# Nanobody variants against a bacterial YdhG-like protein

The target is a bacterial YdhG-like domain-containing protein.

Target sequence: MTDKKRAATIDEYISNFPADIQVILEKVRQRIHKAAPEATETISYTIPAFDLNGKHVVFFAGWKRHISLYPLPAGDEAFQQAIAHYKRAKGSIQFPLDQPIPYDLVEQIVTLLIKETASPRI

Starting nanobody, numbered sequentially along the chain: EVQLVESGGGVVQPGGSLRLSCAASGFTFSSYDMYWYRQAAGIERELIAAIDRGGKDGYVDSVKGRFTISRDNSENTMYLQMNSLRAEDTGLYYCARHSGLGSGGHDLESYIWGQGTLVTVSS

Structure prediction before any mutation:
């Protein structure tokens, strides 16, 4: 956690970053909402989360040198090729802040997460 | 009462420049991050620039390099210098501050807004 004070909302969470990072995080937030228009926002484990049908579908977080999304969907072979060069950590994907943020890929990740979580277990 | 009042909008030709101002009152201006949003016809308001309380600025890609946000804490005023204006920059420009209370959604109602100032870029 990069913040001693727990944010209660995604607005408050984003406001704790420098303005150049705030703009990036806000655009990530908007792309998640575009892919999941019925999802509601929350804070879970001190970071932004989006809820659909009573479940956390996706989390995002800002860090000093990257942003992250959690969890990663399985997707198809084309998706796996598209993410192959990004760093991964414990089920998350990292997008470096010193490179363009792939906002279309963020939308794709969320679309896949919704699709894969809608499937029944077992 | 918290108030934000925008000014400086007008009609300008493509390639022209405008400087918008946002006069703030009713709160400790230097303690808040400030934002510029714009709304074109048929589109939701979009964030275009931010300036935090430490003076760091941030921009969406479509305006980066053309627009400059700034603040003068001694005058309780935020500015947006808009250069190299394009037809797609036409819209109503709002300054904004977070209310400090989130609504738990993608929800512009958690912001305090000015009335907006109209920018028209036409030949």
């Amino acid at each position: 956690m990069t913040d001693k004070k727990r944010a209660a909302t995604i607005d408050e969470y984003i406001s704790n970053f420098p303005a150049d990072i705030q703009v990036i995080l806000e655009k990530v937030r908007q792309r998640i909402h575009k892919a999941a228009p019925e999802a509601t926002e929350t804070i879970s484990y001190t970071i932004p989360a989006f809820d659909l049908n009573g479940k956390h579908v996706v989390f995002f977080a800002g860090w000093k040198r990257h942003i992250s999304l959690y969890p990663l969907p399985a997707g198809d072979e084309a998706f796996q090729q598209a993410i192959a060069h990004y760093k991964r950590a414990k089920g998350s994907i990292q997008f470096p802040l010193d490179q363009p943020i792939p906002y279309d890929l963020v939308e794709q990740i969320v679309t896949l997460l919704i699709k894969e979580t809608a499937s029944p277990r077992i | 009462e918290v108030q934000l009042v925008e000014s400086g909008g007008g009609v300008v030709q493509p390639g022209g420049s405008l400087r918008l101002s946002c006069a703030a009152s009713g709160f400790t201006f230097s303690s808040y991050d400030m934002y510029w949003y714009r709304q074109a016809a048929g589109i939701e308001r979009e964030l275009i620039a931010a300036i935090d309380r430490g003076g760091k600025d941030g921009y969406v890609d479509s305006v980066k390099g053309r627009f400059t946000i700034s603040r003068d804490n001694s005058e309780n005023t935020m500015y947006l210098q808009m250069n190299s204006l394009r037809a797609e920059d036409t819209g109503l420009y709002y300054c904004a501050r977070h209310s400090g209370l989130g609504s738990g959604g993608h929800d512009l109602e958690s912001y305090i807004w000015g009335q907006g100032t109209l920018v028209t870029v036409s030949s």

Every structure and binding effect described here comes from prediction, not from measurement.

## CDR3 and the end of CDR2

Is G105L predicted to strengthen binding? In the starting nanobody, which is the first working design, G105 of CDR3 only grazes the target's R29 and E41.

No, it is expected to be neutral, and the swap is not kept. L105 just brushes E41, so the larger side chain seems to find little to bury itself against.

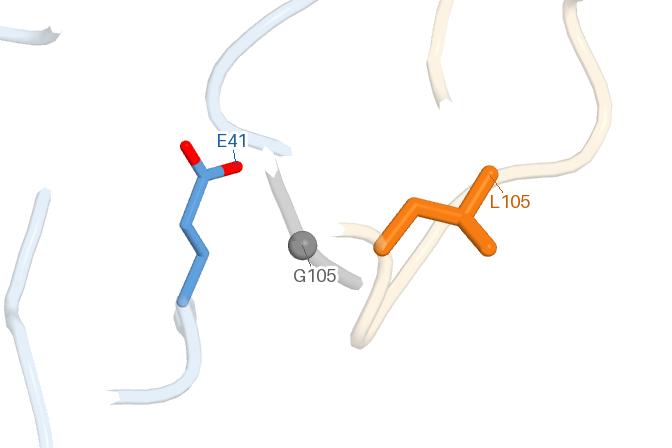
G105L beside the target's E41, with the old side chain in gray, the new one in orange and the target residue in blue. Throughout, dashed lines are the polar contacts of just the one model drawn; some don't hold up in repeat predictions, and the text doesn't count them.

What is the expected binding outcome of Y59Q with Y111R? The binder's Y59, in CDR2, lightly touches the target's V23, and Y111, in CDR3, skims the target's D11 and E26.

Binding is predicted to improve, and both swaps enter the working design. Q59 stays marginal, while R111 forms a salt bridge with D11 despite lying near the target's positive R29. Elsewhere, the binder's K56 gains contact with the target's P18, S110 loses its hydrogen bond to D11, and D107 comes near that same acid. The salt bridge is the likeliest source of the gain, though neither swap is tested alone.

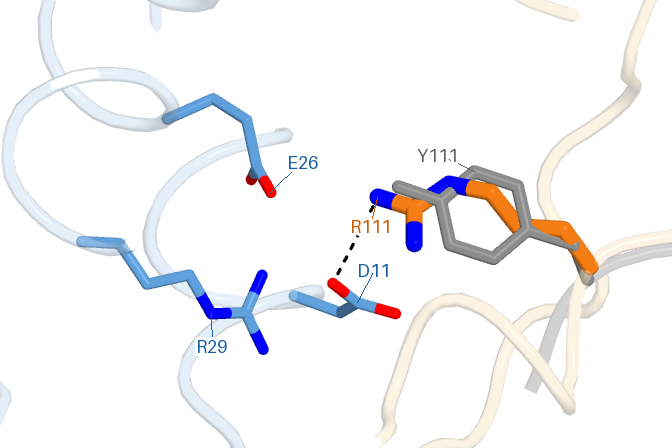
Y111R with the target's D11, E26 and R29.

## Around the target's Q22, with swaps in CDR3

Do Y35Q, A50Y and D107V together make the modelled binder–target association less stable? Y35 in CDR1 hydrogen-bonds to the target's Q22, and A50 in CDR2 grazes the target's A19 and V23. D107 in CDR3 rests against the target's D11 and R29, forming a salt bridge with R29 but sitting near the negative charges of D11 and E41.

Yes, the association is predicted to be far less stable, and the swaps are dropped. No reliable bound structure emerges. A lost hydrogen bond, crowding at position 50 and a lost salt bridge could each contribute.

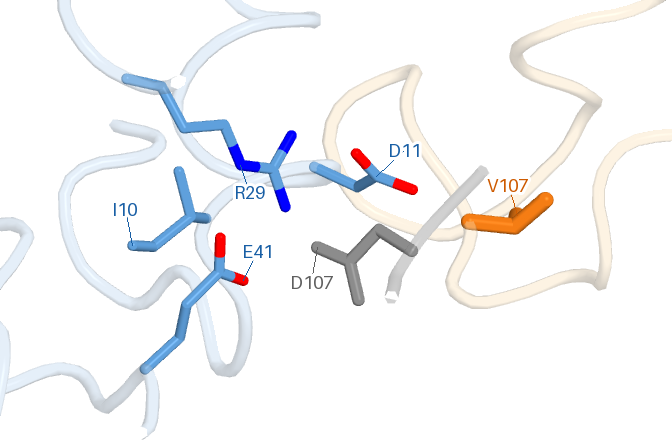
D107V laid onto the working design's pose, near the target's I10, D11, R29 and E41.

Is the variant with Y35W, G58Y and D107G expected to be a poorer binder than the working design? Y35 bonds to the target's Q22, D107 pairs with the target's R29, and G58 in CDR2 lies at the fringe of the target's A19, D20 and V23.

Yes, it is predicted to be poorer, and it is set aside. W35 keeps a hydrogen bond to Q22 and presses against the target's I14, Q22 and E26. Y58 settles onto A19, D20 and V23, and the binder's D33, R53 and H98 gain contacts too. G107, however, hardly reaches R29. The lost salt bridge or the cost of fitting two large rings may outweigh these gains, so more contact need not mean a better design.

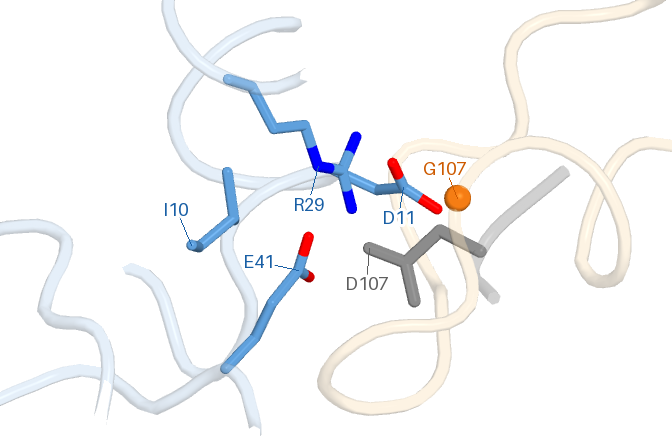
D107G with the target's I10, D11, R29 and E41.

Does computed binding go down after Y35N alone, which replaces the tyrosine bonded to the target's Q22?

Yes, predicted binding drops sharply, so Y35 stays. The variant cannot be placed on the target with confidence. Asparagine can form hydrogen bonds but is probably too short here. Of the replacements tried, only tryptophan is seen to keep the Q22 bond, which suggests that reach and an aromatic ring matter.

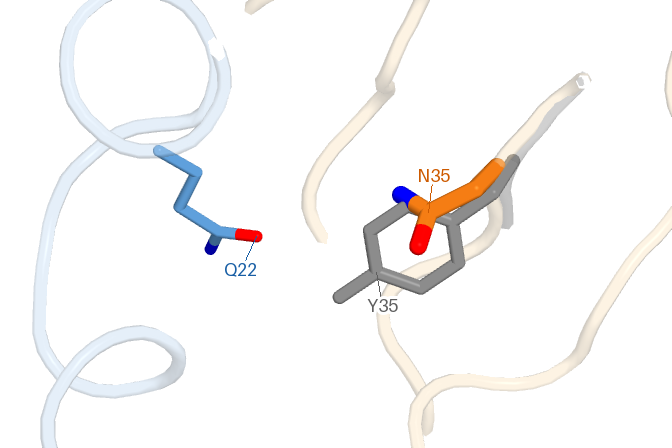
Y35N beside the target's Q22.

Are A50V, G104K and R111Q expected to strengthen binding? A50 sits lightly against the target's A19 and V23, G104 in CDR3 has no lasting contact, and R111 pairs with the target's D11.

No, they are predicted to weaken it greatly, and none is kept. With no dependable model of the complex, the cause is uncertain. Glutamine gives up the charge that pairs with D11, but added bulk at position 50 or lost flexibility at 104 could also hurt.

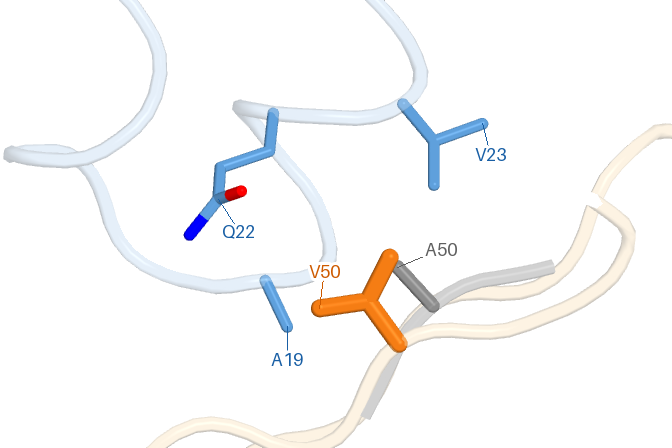
A50V with the target's A19, Q22 and V23.

## CDR3 and CDR2 near the target's acidic residues

What is the expected binding outcome of L101R? This CDR3 leucine makes no consistent contact with the target.

Predicted binding improves, and R101 joins the working design. The arginine only brushes the target's E12, but the nanobody shifts. Its S99 now hydrogen-bonds to the target's D11 through both backbone and side chain, and its D107 no longer sits close to D11's like charge. The benefit may be largely indirect, with a positive charge helping the loop settle against an acidic patch.

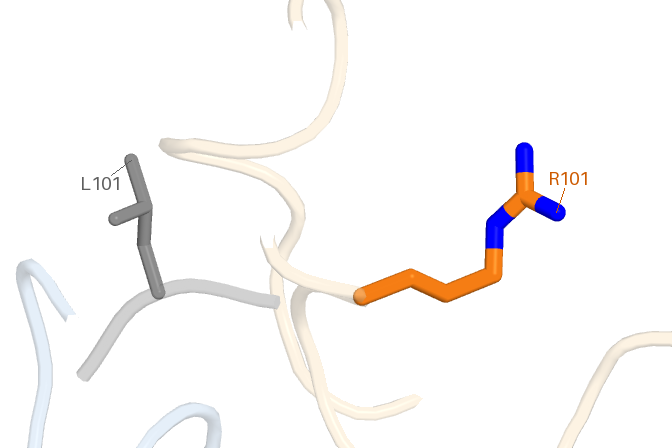
L101R with the old binder laid onto the new pose and no target residue close enough to draw.

Do H106L and R111F make the predicted association less stable? H106 in CDR3 has no steady partner in the working design, while R111 now forms salt bridges with both D11 and E26 of the target.

Yes, the modelled association is much less stable, and the working design stands. No trustworthy binding arrangement appears. Phenylalanine cannot supply either salt bridge, a plausible cause, although this variant cannot separate the two swaps.

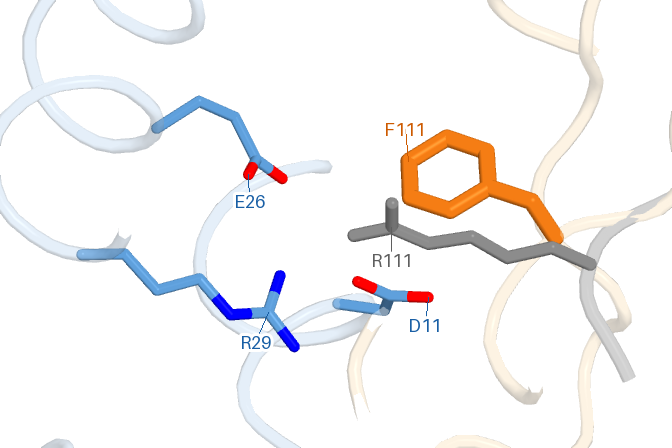
R111F laid onto the working design's pose, with the target's D11, E26 and R29.

Is the variant with K56M and G58H expected to be a poorer binder than the working design? In CDR2, K56 lies against the target's P18 and forms a salt bridge with its D20, while G58 skims the target's A19, D20 and V23.

Yes, it is predicted to be far poorer, and both swaps are discarded. Its position on the target is unresolved. Methionine keeps much of lysine's length but lacks the charge that suits D20, and histidine may crowd a spot where glycine fits. Either could be responsible.

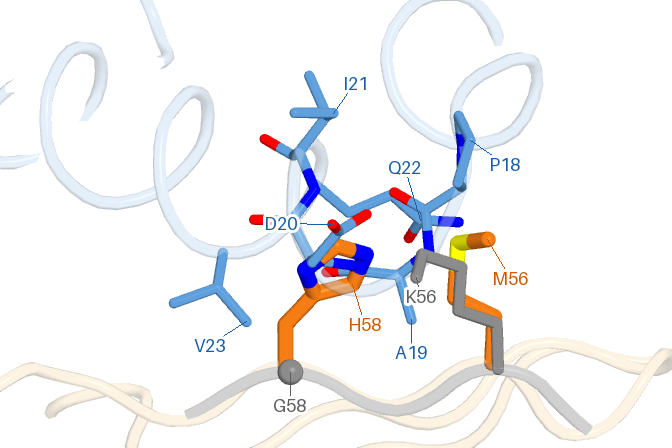
G58H and K56M laid onto the working design's pose, along the target's P18 to V23.

Does predicted binding go down with R111F alone, replacing the arginine that bridges the target's D11 and E26?

Yes, computed binding falls steeply, and R111 is retained. F111 rests against E26 and the nanobody moves. The binder's R45, V60 and D107 gain contacts with the target's Q30, K27 and R29, respectively, but Y35 loses its packing against Q22 and S99 loses both bonds to D11. Arginine seems to hold the nanobody in place in a way that an uncharged ring cannot. This swap could by itself account for the result with H106L.

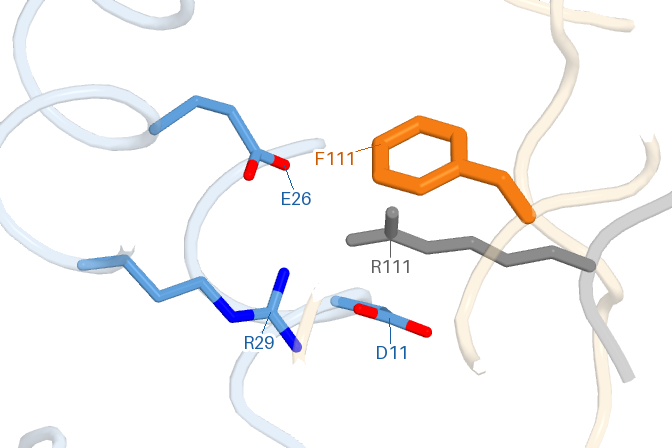
R111F with the target's D11, E26 and R29.

## Around the target's S15 to D20, with further CDR3 swaps

Are D52G and R101P predicted to strengthen binding? D52 in CDR2 sits against the target's A19 and hydrogen-bonds to its backbone, while R101 grazes the target's E12.

No, they are expected to weaken it severely, and neither is carried forward. No convincing complex is found. Glycine removes the side chain that bonds to A19, and proline both removes a charge and constrains CDR3, so both are suspects.

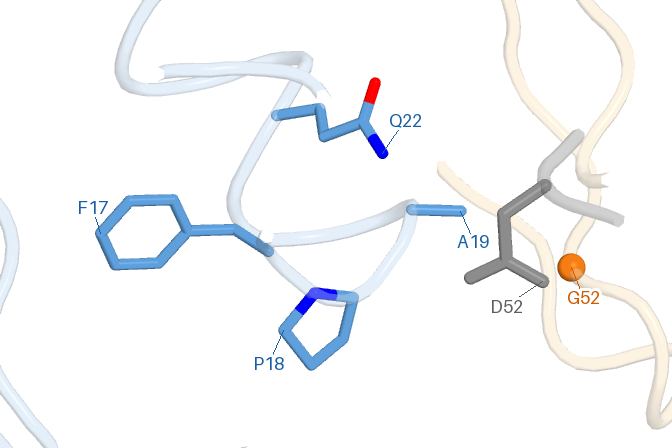
D52G with the target's F17, P18, A19 and Q22.

What is the expected binding outcome of D33N, D57S and Q59Y together? D33 in CDR1 hydrogen-bonds to the target's Q22. In CDR2, D57 has only faint contact with the target's A19 and D20, as does Q59 with its V23.

The variant is predicted to bind better, and all three swaps enter the working design. N33 hydrogen-bonds to the backbone of the target's S15 instead of to Q22. S57 and the restored Y59 remain peripheral, and K56 loses its packing against D20 while keeping the salt bridge. The new bond may help, as may removing two negative charges near an acidic surface, but no single swap can take the credit.

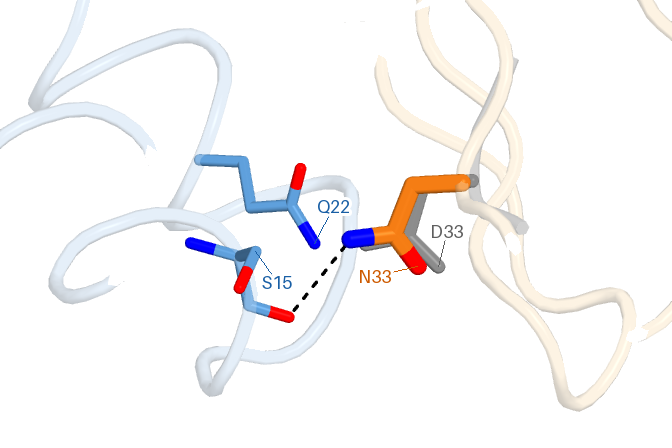
D33N with the target's S15 and Q22.

Does D52G on its own make the modelled association less stable? The aspartate still lies against the target's A19 and bonds to its backbone.

Yes, the association is expected to be far less stable, so D52 stays. G52 scarcely touches A19, and the hydrogen bond is gone. An aspartate can accept a bond from a backbone NH left exposed at the start of a helix, which may be why it suits A19 so well.

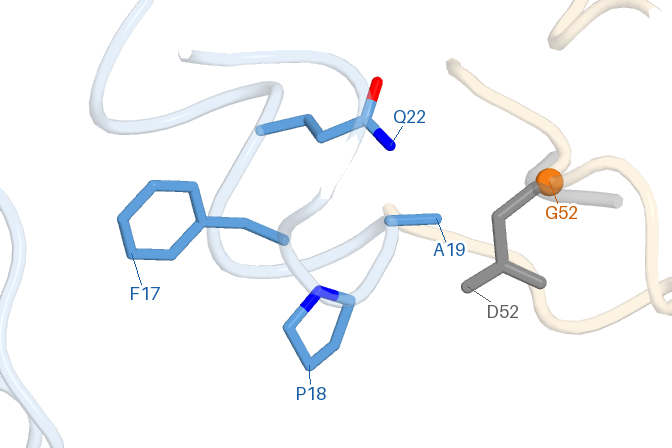
D52G as a single swap, near the target's F17, P18, A19 and Q22.

Is the CDR3 variant with H98K, D107S and R111F expected to be a poorer binder than the working design? H98 rests against the target's D11 and E26, R111 forms salt bridges with both, and D107 no longer has a stable contact.

Yes, it is predicted to be much poorer, and it is not kept. No reliable placement emerges. Since R111F is very damaging alone, the other swaps evidently fail to compensate, even with a new positive charge at position 98. Their individual effects remain unknown.

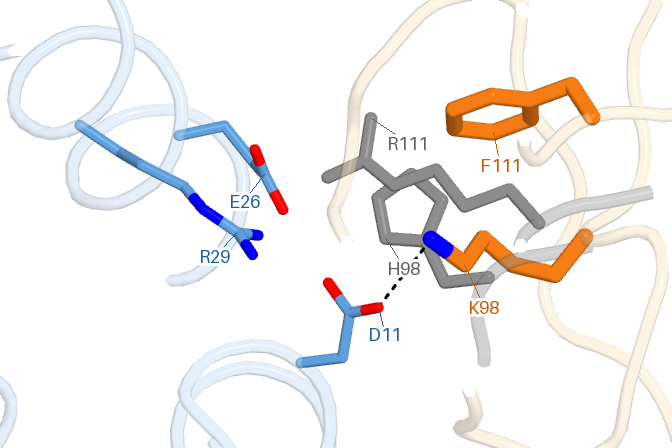
H98K and R111F with the target's D11, E26 and R29.

Does computed binding go down after S57A? The serine only brushes the target's A19 and D20.

No, predicted binding stays about level, and the working design keeps S57. Alanine makes the same faint contacts, suggesting that the serine hydroxyl contributes little.

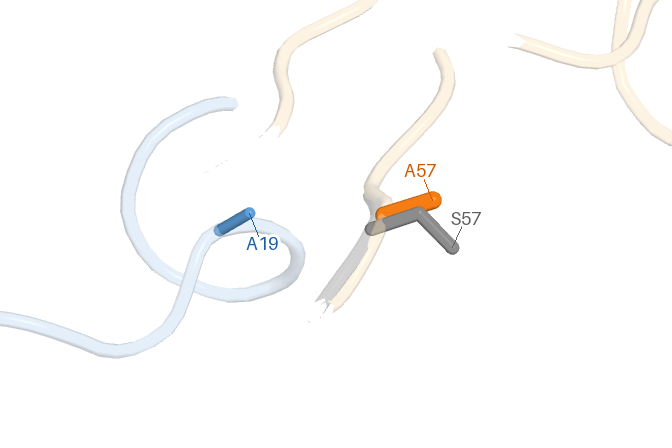
S57A beside the target's A19.

Are D52G and S57N expected to strengthen binding? D52 bonds to the backbone of the target's A19, and S57 lies at the edge of A19 and D20.

No, they are predicted to weaken it greatly, and the working design is unchanged. The bound arrangement is uncertain. Losing D52 is likely explanation enough, and an asparagine nearby does not appear to substitute for it.

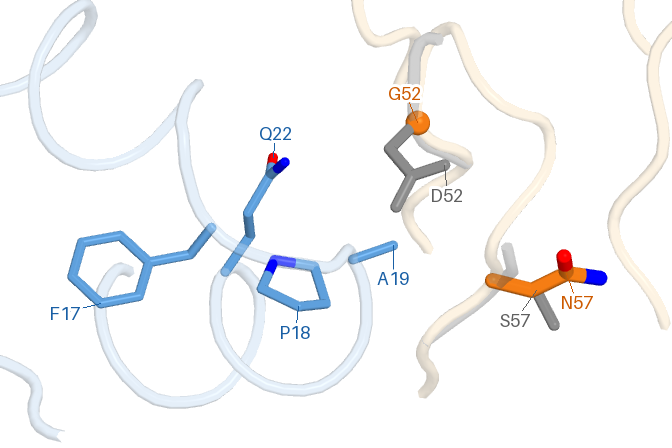
D52G and S57N laid onto the working design's pose, with the target's F17, P18, A19 and Q22.

## The whole interface

The best design is the working design reached with D33N, D57S and Q59Y. It differs from the start by D33N, D57S, L101R and Y111R, since position 59 is back to tyrosine. It is predicted to bind far better than the start, with a confidently modelled interface.

Final sequence: EVQLVESGGGVVQPGGSLRLSCAASGFTFSSYNMYWYRQAAGIERELIAAIDRGGKSGYVDSVKGRFTISRDNSENTMYLQMNSLRAEDTGLYYCARHSGRGSGGHDLESRIWGQGTLVTVSS

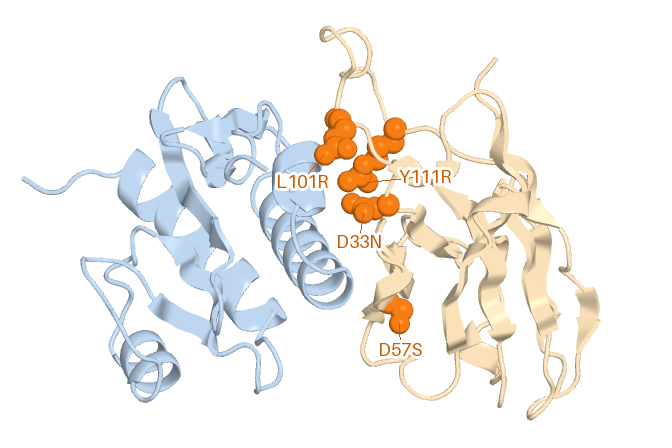
The final complex, with the target in pale blue, the binder in pale orange and the side chains that differ from the start as orange spheres.

What does this target want from a binder? The predictions most clearly favor three side chains, each tested by a single swap: arginine at 111 to pair with the target's D11 and E26, aspartate at 52 to bond to the backbone of its A19, and tyrosine at 35 to reach its Q22. They also favor arginine over leucine at 101, which accompanies hydrogen bonds from the binder's S99 to D11.

Support for lysine at 56 opposite the target's D20, asparagine at 33 beside its S15 and an uncharged residue at 57 comes from combined swaps, with serine and alanine about equal at 57. The binder's hydrophobic L47 and V60 cover the target's V23, and its H98 lies against D11 and E26, though none is tested alone.

The predictions argue against removing the charge at 111 or shortening the side chains at 35 and 52. Larger residues at 50 and 58 also call for caution, although they appear only alongside other swaps. Overall, the models favor well-placed salt bridges and hydrogen bonds over added bulk on this largely acidic face of the target.